# Editing a minibinder against ribosomal protein L21

A tyrosine on a strand of 50S ribosomal protein L21 anchors the site explored here, with nonpolar side chains nearby and arginine-rich loops beyond. The target sequence comes from metagenomes and may be a single domain of the protein. The binder is a helical minibinder of 83 residues. Every structure and outcome below is computed by a prediction model, not measured.

The target: MRKRGARYRKHTVTLIKVTLARGRESTSETVRNNAYVGTVRVVERGVSGDQEVEKTVVILDPDEDIDRGDKIKIGDVTMPVRSITRPRFVGKSPNHLEVILD

The starting binder: QNFYNASPISILAYFFSYFDEVEGVDEKLIDKFIAKLIIVVEEIQKSPDSKKEEKELKKAYMEIMSSKDPKEIEKLMLKFINQ

That tyrosine is the target's Y36, and the binder's first two helices both touch it. Each mutant is made from the current lead, initially the starting binder, and compared with it. All edits are to the binder.

1. What does Y14→E do? Y14, on the binder's first helix, rests against the target's loop residue N95 and shares a backbone hydrogen bond with it. The mutant ranks far worse. E14 hydrogen-bonds to N95 and touches the target's F89, while binder D20 loses its salt bridge to target R4. A carboxylate is probably a poor substitute for a broad aromatic ring against these loops.

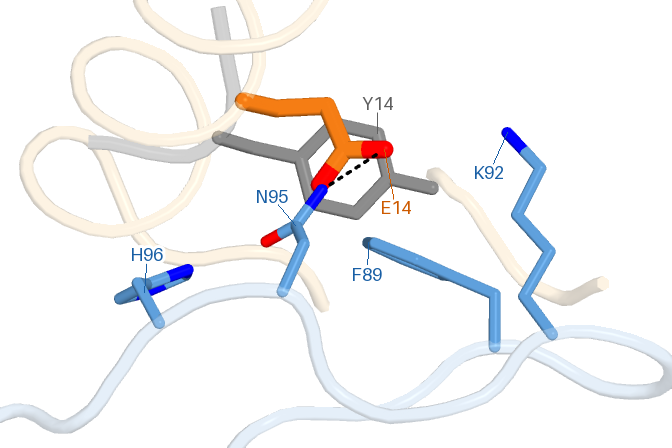
Y14→E beside target F89, K92, N95 and H96, with the old side chain in gray, the new one in orange and target residues in blue. These views use one predicted model apiece and draw its polar contacts as dashes; the text counts only contacts that most of the models share.

2. How does F16→D fare? F16, also on the first helix, lies against the target's Y8, R9 and Y36, and its backbone bonds to that of target G5. This one ranks worse. D16 forms a salt bridge with target R7 and still touches Y8, but no longer packs against R9 or Y36. The new charge pair apparently cannot repay the lost packing.

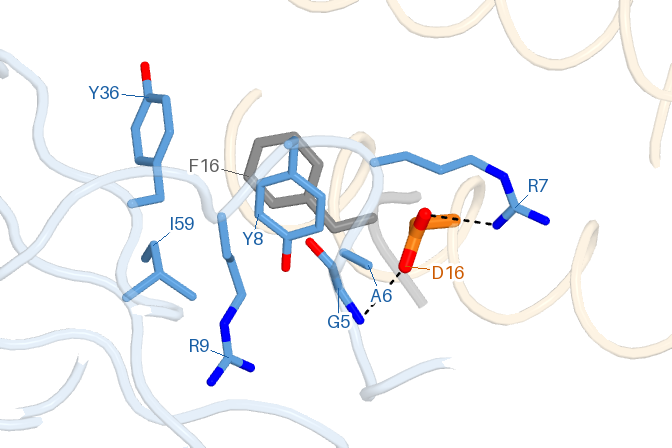
F16→D with the target's G5 to R9, Y36 and I59.

3. What comes of A13→Q? The methyl group of A13, midway along the first helix, meets the target's I59 and H96. The ranking is far worse, and the model cannot place the binder with confidence. There are no reliable new contacts to read, but a plausible explanation is that the helix sits too close to the target here to admit a longer side chain.

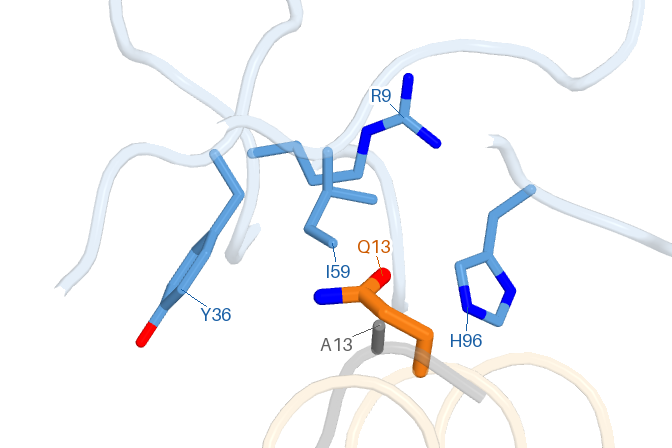
A13→Q with target R9, Y36, I59 and H96.

4. And S17→Q, one turn farther along? S17 only grazes the target's G5 and N95. The mutant ranks about level with the current lead and is not kept. Q17 brushes those residues plus R9 and H96, and binder E21 picks up a salt bridge to target K92. There seems to be room for a flexible side chain, though glutamine finds little to hold.

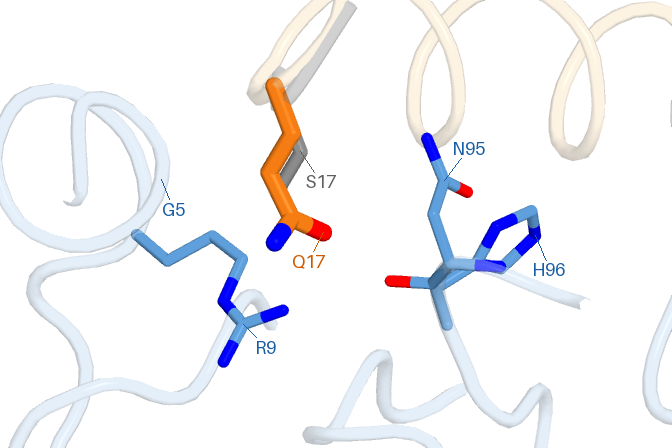
S17→Q near target G5, R9, N95 and H96.

5. What about S17→F, replacing the same lightly engaged serine with a ring? It ranks worse. F17 presses against the target's R9, I59, D61, N95 and H96, yet binder F19, E27 and I30 give up side-chain contacts with target R4. The rigid ring may make space for itself at the expense of the neighboring interface.

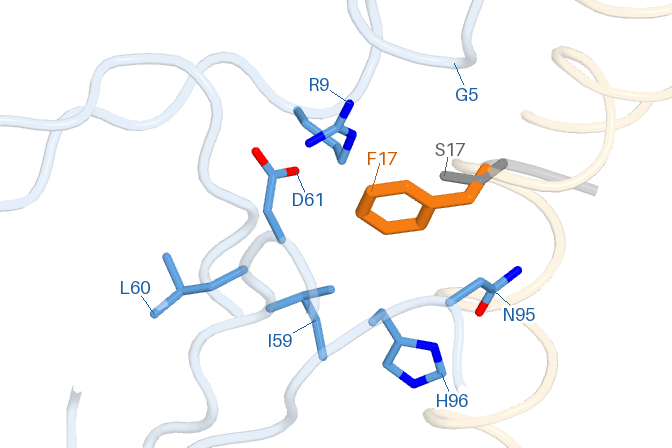
S17→F among target G5, R9, I59, L60, D61, N95 and H96.

6. Where does I30→F land? I30, on the binder's second helix, leans on the target's R4. The ranking is essentially unchanged, and the current lead stays. F30 lies against target Y8 instead, binder E27 gains a salt bridge to target R7, and binder F19 loses its backbone bond to R4. This looks like an even trade.

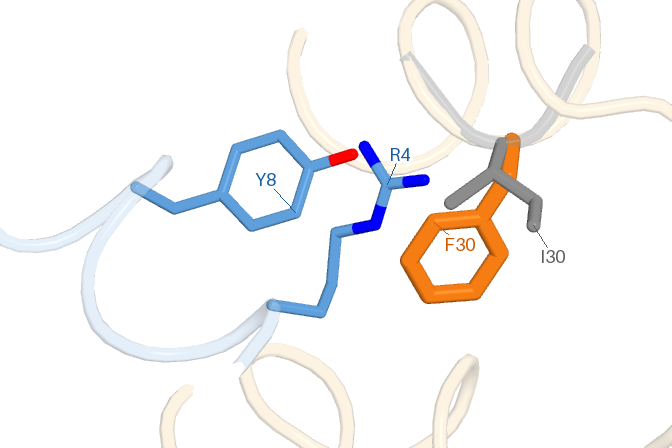
I30→F with target R4 and Y8.

7. What follows from F3→L/A13→K? F3, in the binder's opening loop, contacts the target's R88 and F89, while A13 faces target I59 and H96. The pair ranks far worse and yields no trustworthy binding arrangement. Lysine at 13 is a reasonable suspect, given what glutamine does there, but the two edits are not separated.

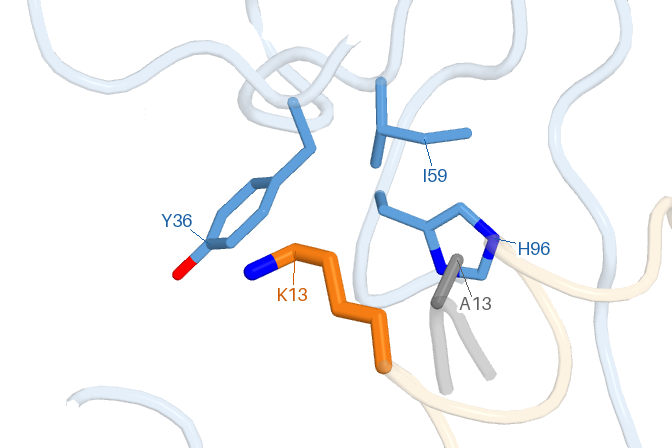
A13→K with target Y36, I59 and H96.

8. How does the model judge F3→W/S10→N? F3 sits against the target's R88 and F89, and S10, on the first helix, hydrogen-bonds to the target's strand residue E98. The mutant ranks worse. W3 keeps both partners and adds a hydrogen bond to the R88 backbone, and N10 still bonds to E98. Apart from binder I30 leaving target R4, the contacts offer little explanation.

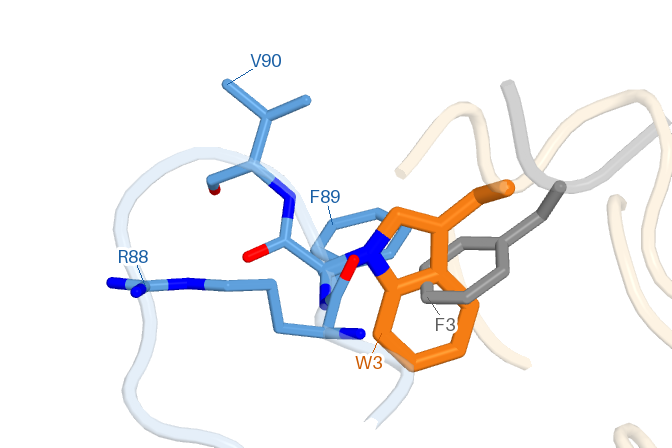
F3→W beside target R88, F89 and V90.

9. What happens with F19→M/I30→P? Both original residues touch the target's R4, and F19 also shares a backbone hydrogen bond with it. The result is about a tie, so neither edit is kept. M19 and P30 merely skim target Y8, and several backbone hydrogen bonds elsewhere disappear. Since even a helix-straining proline is tolerated, these contacts with R4 probably contribute little.

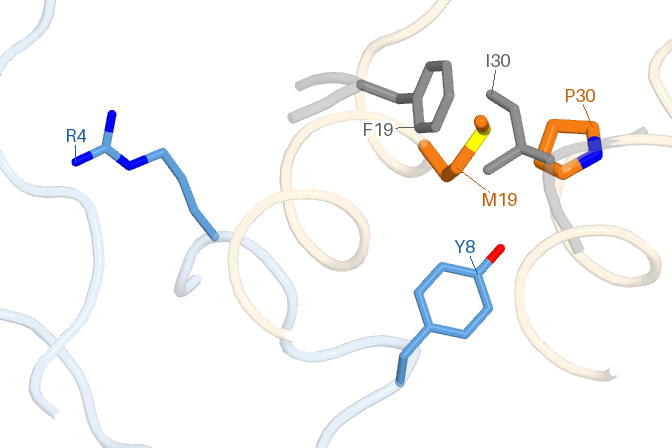
F19→M and I30→P with target R4 and Y8.

10. What is the effect of A13→H/Y14→L? These neighbors on the first helix contact the target's I59 and H96, and its N95, respectively. Together the edits rank far worse. H13 extends its reach to target R9 and Y36, and L14 meets P87 and H96, but binder L12 leaves Y36 and binder F16 loses its hold on G5 and R9. Crowding at 13, losing the ring at 14, or both could be responsible.

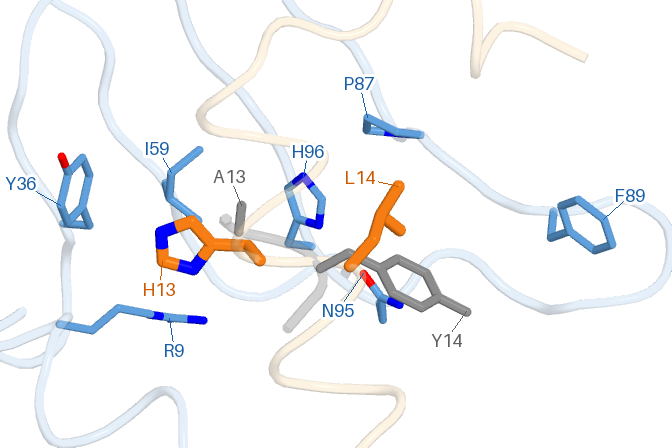
A13→H and Y14→L with target R9, Y36, I59, P87, F89, N95 and H96.

11. What about L12→A/Y18→R? On the first helix, L12 covers part of the target's Y36, while Y18 hardly reaches target N95. This mutant ranks far worse, with its placement on the target left uncertain. Alanine would leave Y36 less covered, and arginine adds positive charge near an already basic surface. Either might matter.

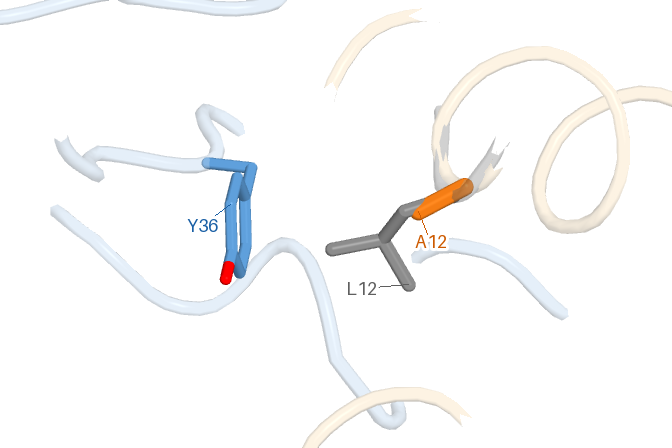
L12→A next to target Y36.

12. How does F16→I/F19→E turn out? F16 packs with the target's Y8, R9 and Y36, and F19 with its R4. The ranking is worse. I16 retains the phenylalanine's partners, while E19 turns to hydrogen-bond with target N95 and binder D20 loses its grip on R4. Isoleucine may fill the space less well than a flat ring, though the glutamate could equally be the cause.

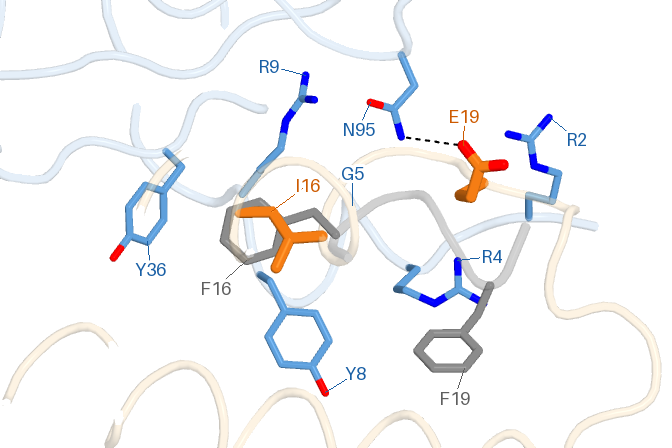
F16→I and F19→E with target R2, R4, G5, Y8, R9, Y36 and N95.

13. What does I9→S change? I9, near the start of the first helix, nestles against the target's strand residues V40 and V57. The mutant ranks far worse. S9 makes only glancing contact with the strands, and binder E42 loses its hydrogen bond to target Y36. A small polar group likely leaves this nonpolar patch unfilled.

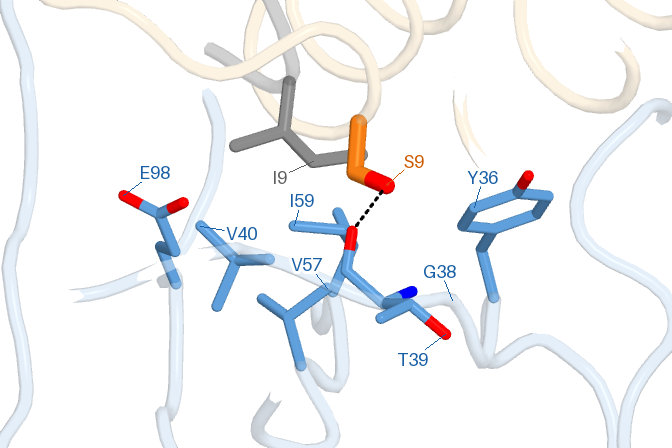
I9→S with target Y36, G38, T39, V40, V57, I59 and E98.

14. What comes of S17→V/Q45→E? S17 is scarcely in touch with the target's G5 and N95, while Q45, at the end of the second helix, lies on target T39 and hydrogen-bonds with R41. The mutant ranks better and becomes the current lead, carrying both edits forward. V17 packs against N95, and E45 touches T39 and V40 while bonding to the R41 backbone. Valine may add packing without phenylalanine's bulk, and glutamate may suit the basic surroundings, though no salt bridge to R41 appears. Neither edit can be credited alone.

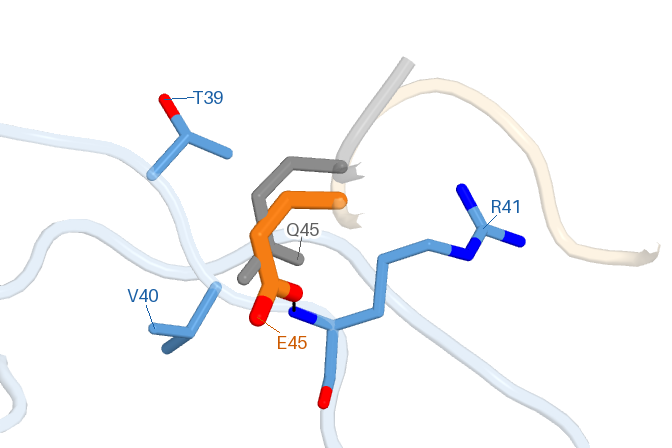
Q45→E beside target T39, V40 and R41.

15. How does D31→M compare? D31, on the second helix, forms a salt bridge with the target's R7 and a hydrogen bond with its Y8. It ranks worse than the current lead. M31 packs against Y8 but makes neither polar contact, and binder F19 and D20 lose contacts with target R4. An acid seems better matched to this positively charged stretch.

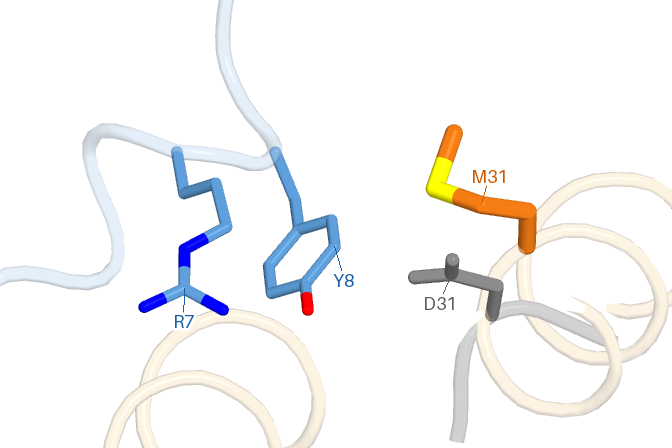
D31→M with target R7 and Y8.

16. What does S10→R do? The serine's contribution is a hydrogen bond to the target's E98. The mutant ranks better, and R10 is carried forward in the new current lead. It forms a salt bridge with E98 and lies against target P87. Binder Y14 now engages target R88 and binder I9 reaches Y36, although some contacts with R4 are lost. Arginine probably helps by offering both a complementary charge and a long stem for packing, which serine and asparagine lack.

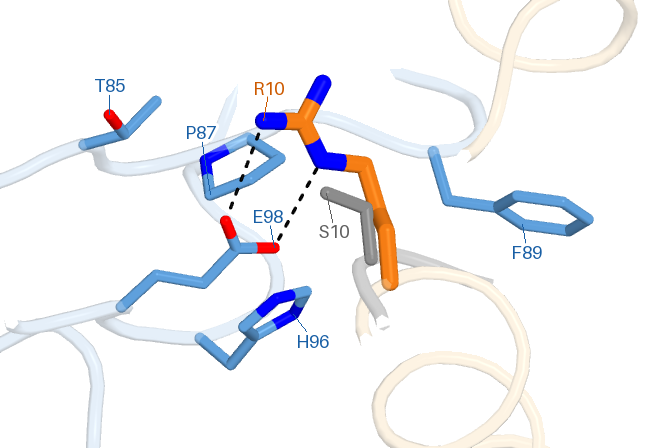
S10→R with target T85, P87, F89, H96 and E98.

17. How does A13→E/E45→A fare? A13 meets the target's I59 and H96, while E45 touches its T39 and V40 and bonds to the R41 backbone. The ranking is far worse, and the binder shifts on the target. E13 makes a salt bridge with target R9 and hydrogen bonds with Y8 and N95, but A45 barely reaches T39, binder I9 leaves V57 and binder L12 leaves Y36. A larger residue at 13 may again displace the helix, although the loss at 45 could contribute.

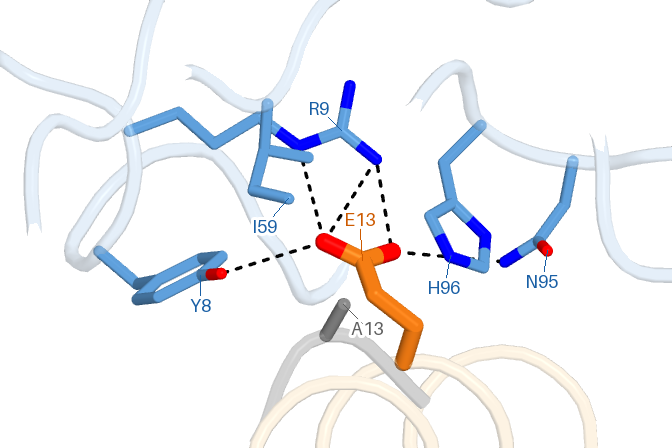
A13→E with target Y8, R9, I59, N95 and H96.

The best design overall is mutant 16, which carries S10→R/S17→V/Q45→E. It ranks far better than the start, and its interface is predicted with confidence.

Its sequence: QNFYNASPIRILAYFFVYFDEVEGVDEKLIDKFIAKLIIVVEEIEKSPDSKKEEKELKKAYMEIMSSKDPKEIEKLMLKFINQ

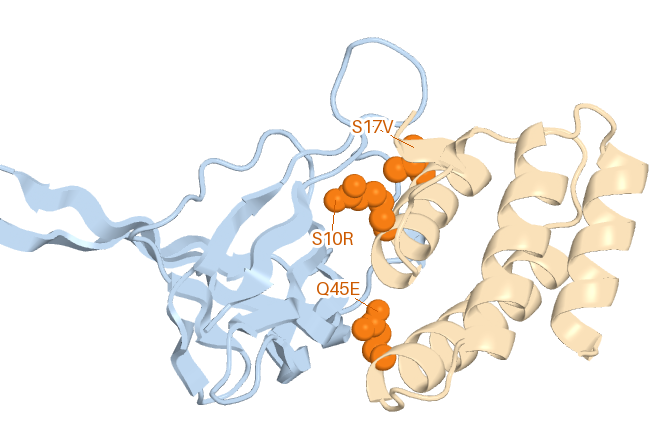
The final complex, with the target in pale blue, the binder in pale orange and the side chains that differ from the start as orange spheres.

The predictions favor a binder whose first helix carries the interface through close packing. Position 9 needs a substantial nonpolar side chain for the target's Y36, V40, V57 and I59. Position 13 does best as alanine against target I59 and H96: every mutant with something larger there ranks far worse, although only glutamine is tried alone. Aromatic rings are favored at 14, against the target's P87 to F89, N95 and H96, and at 16, against its Y8, R9 and Y36. Leucine at 12 also covers Y36, though its contribution is not isolated.

Around this core, the predictions favor arginine at 10 to pair with the target's E98 and an acid at 31 near its R7, even though that salt bridge is not retained in the final model. Valine at 17 and glutamate at 45 are supported as a pair, and position 30 is forgiving. The changes to avoid are bulk at 13, phenylalanine at 17, and trading the packing at 9, 14 or 16 for small polar or acidic groups, even when they gain a hydrogen bond or salt bridge.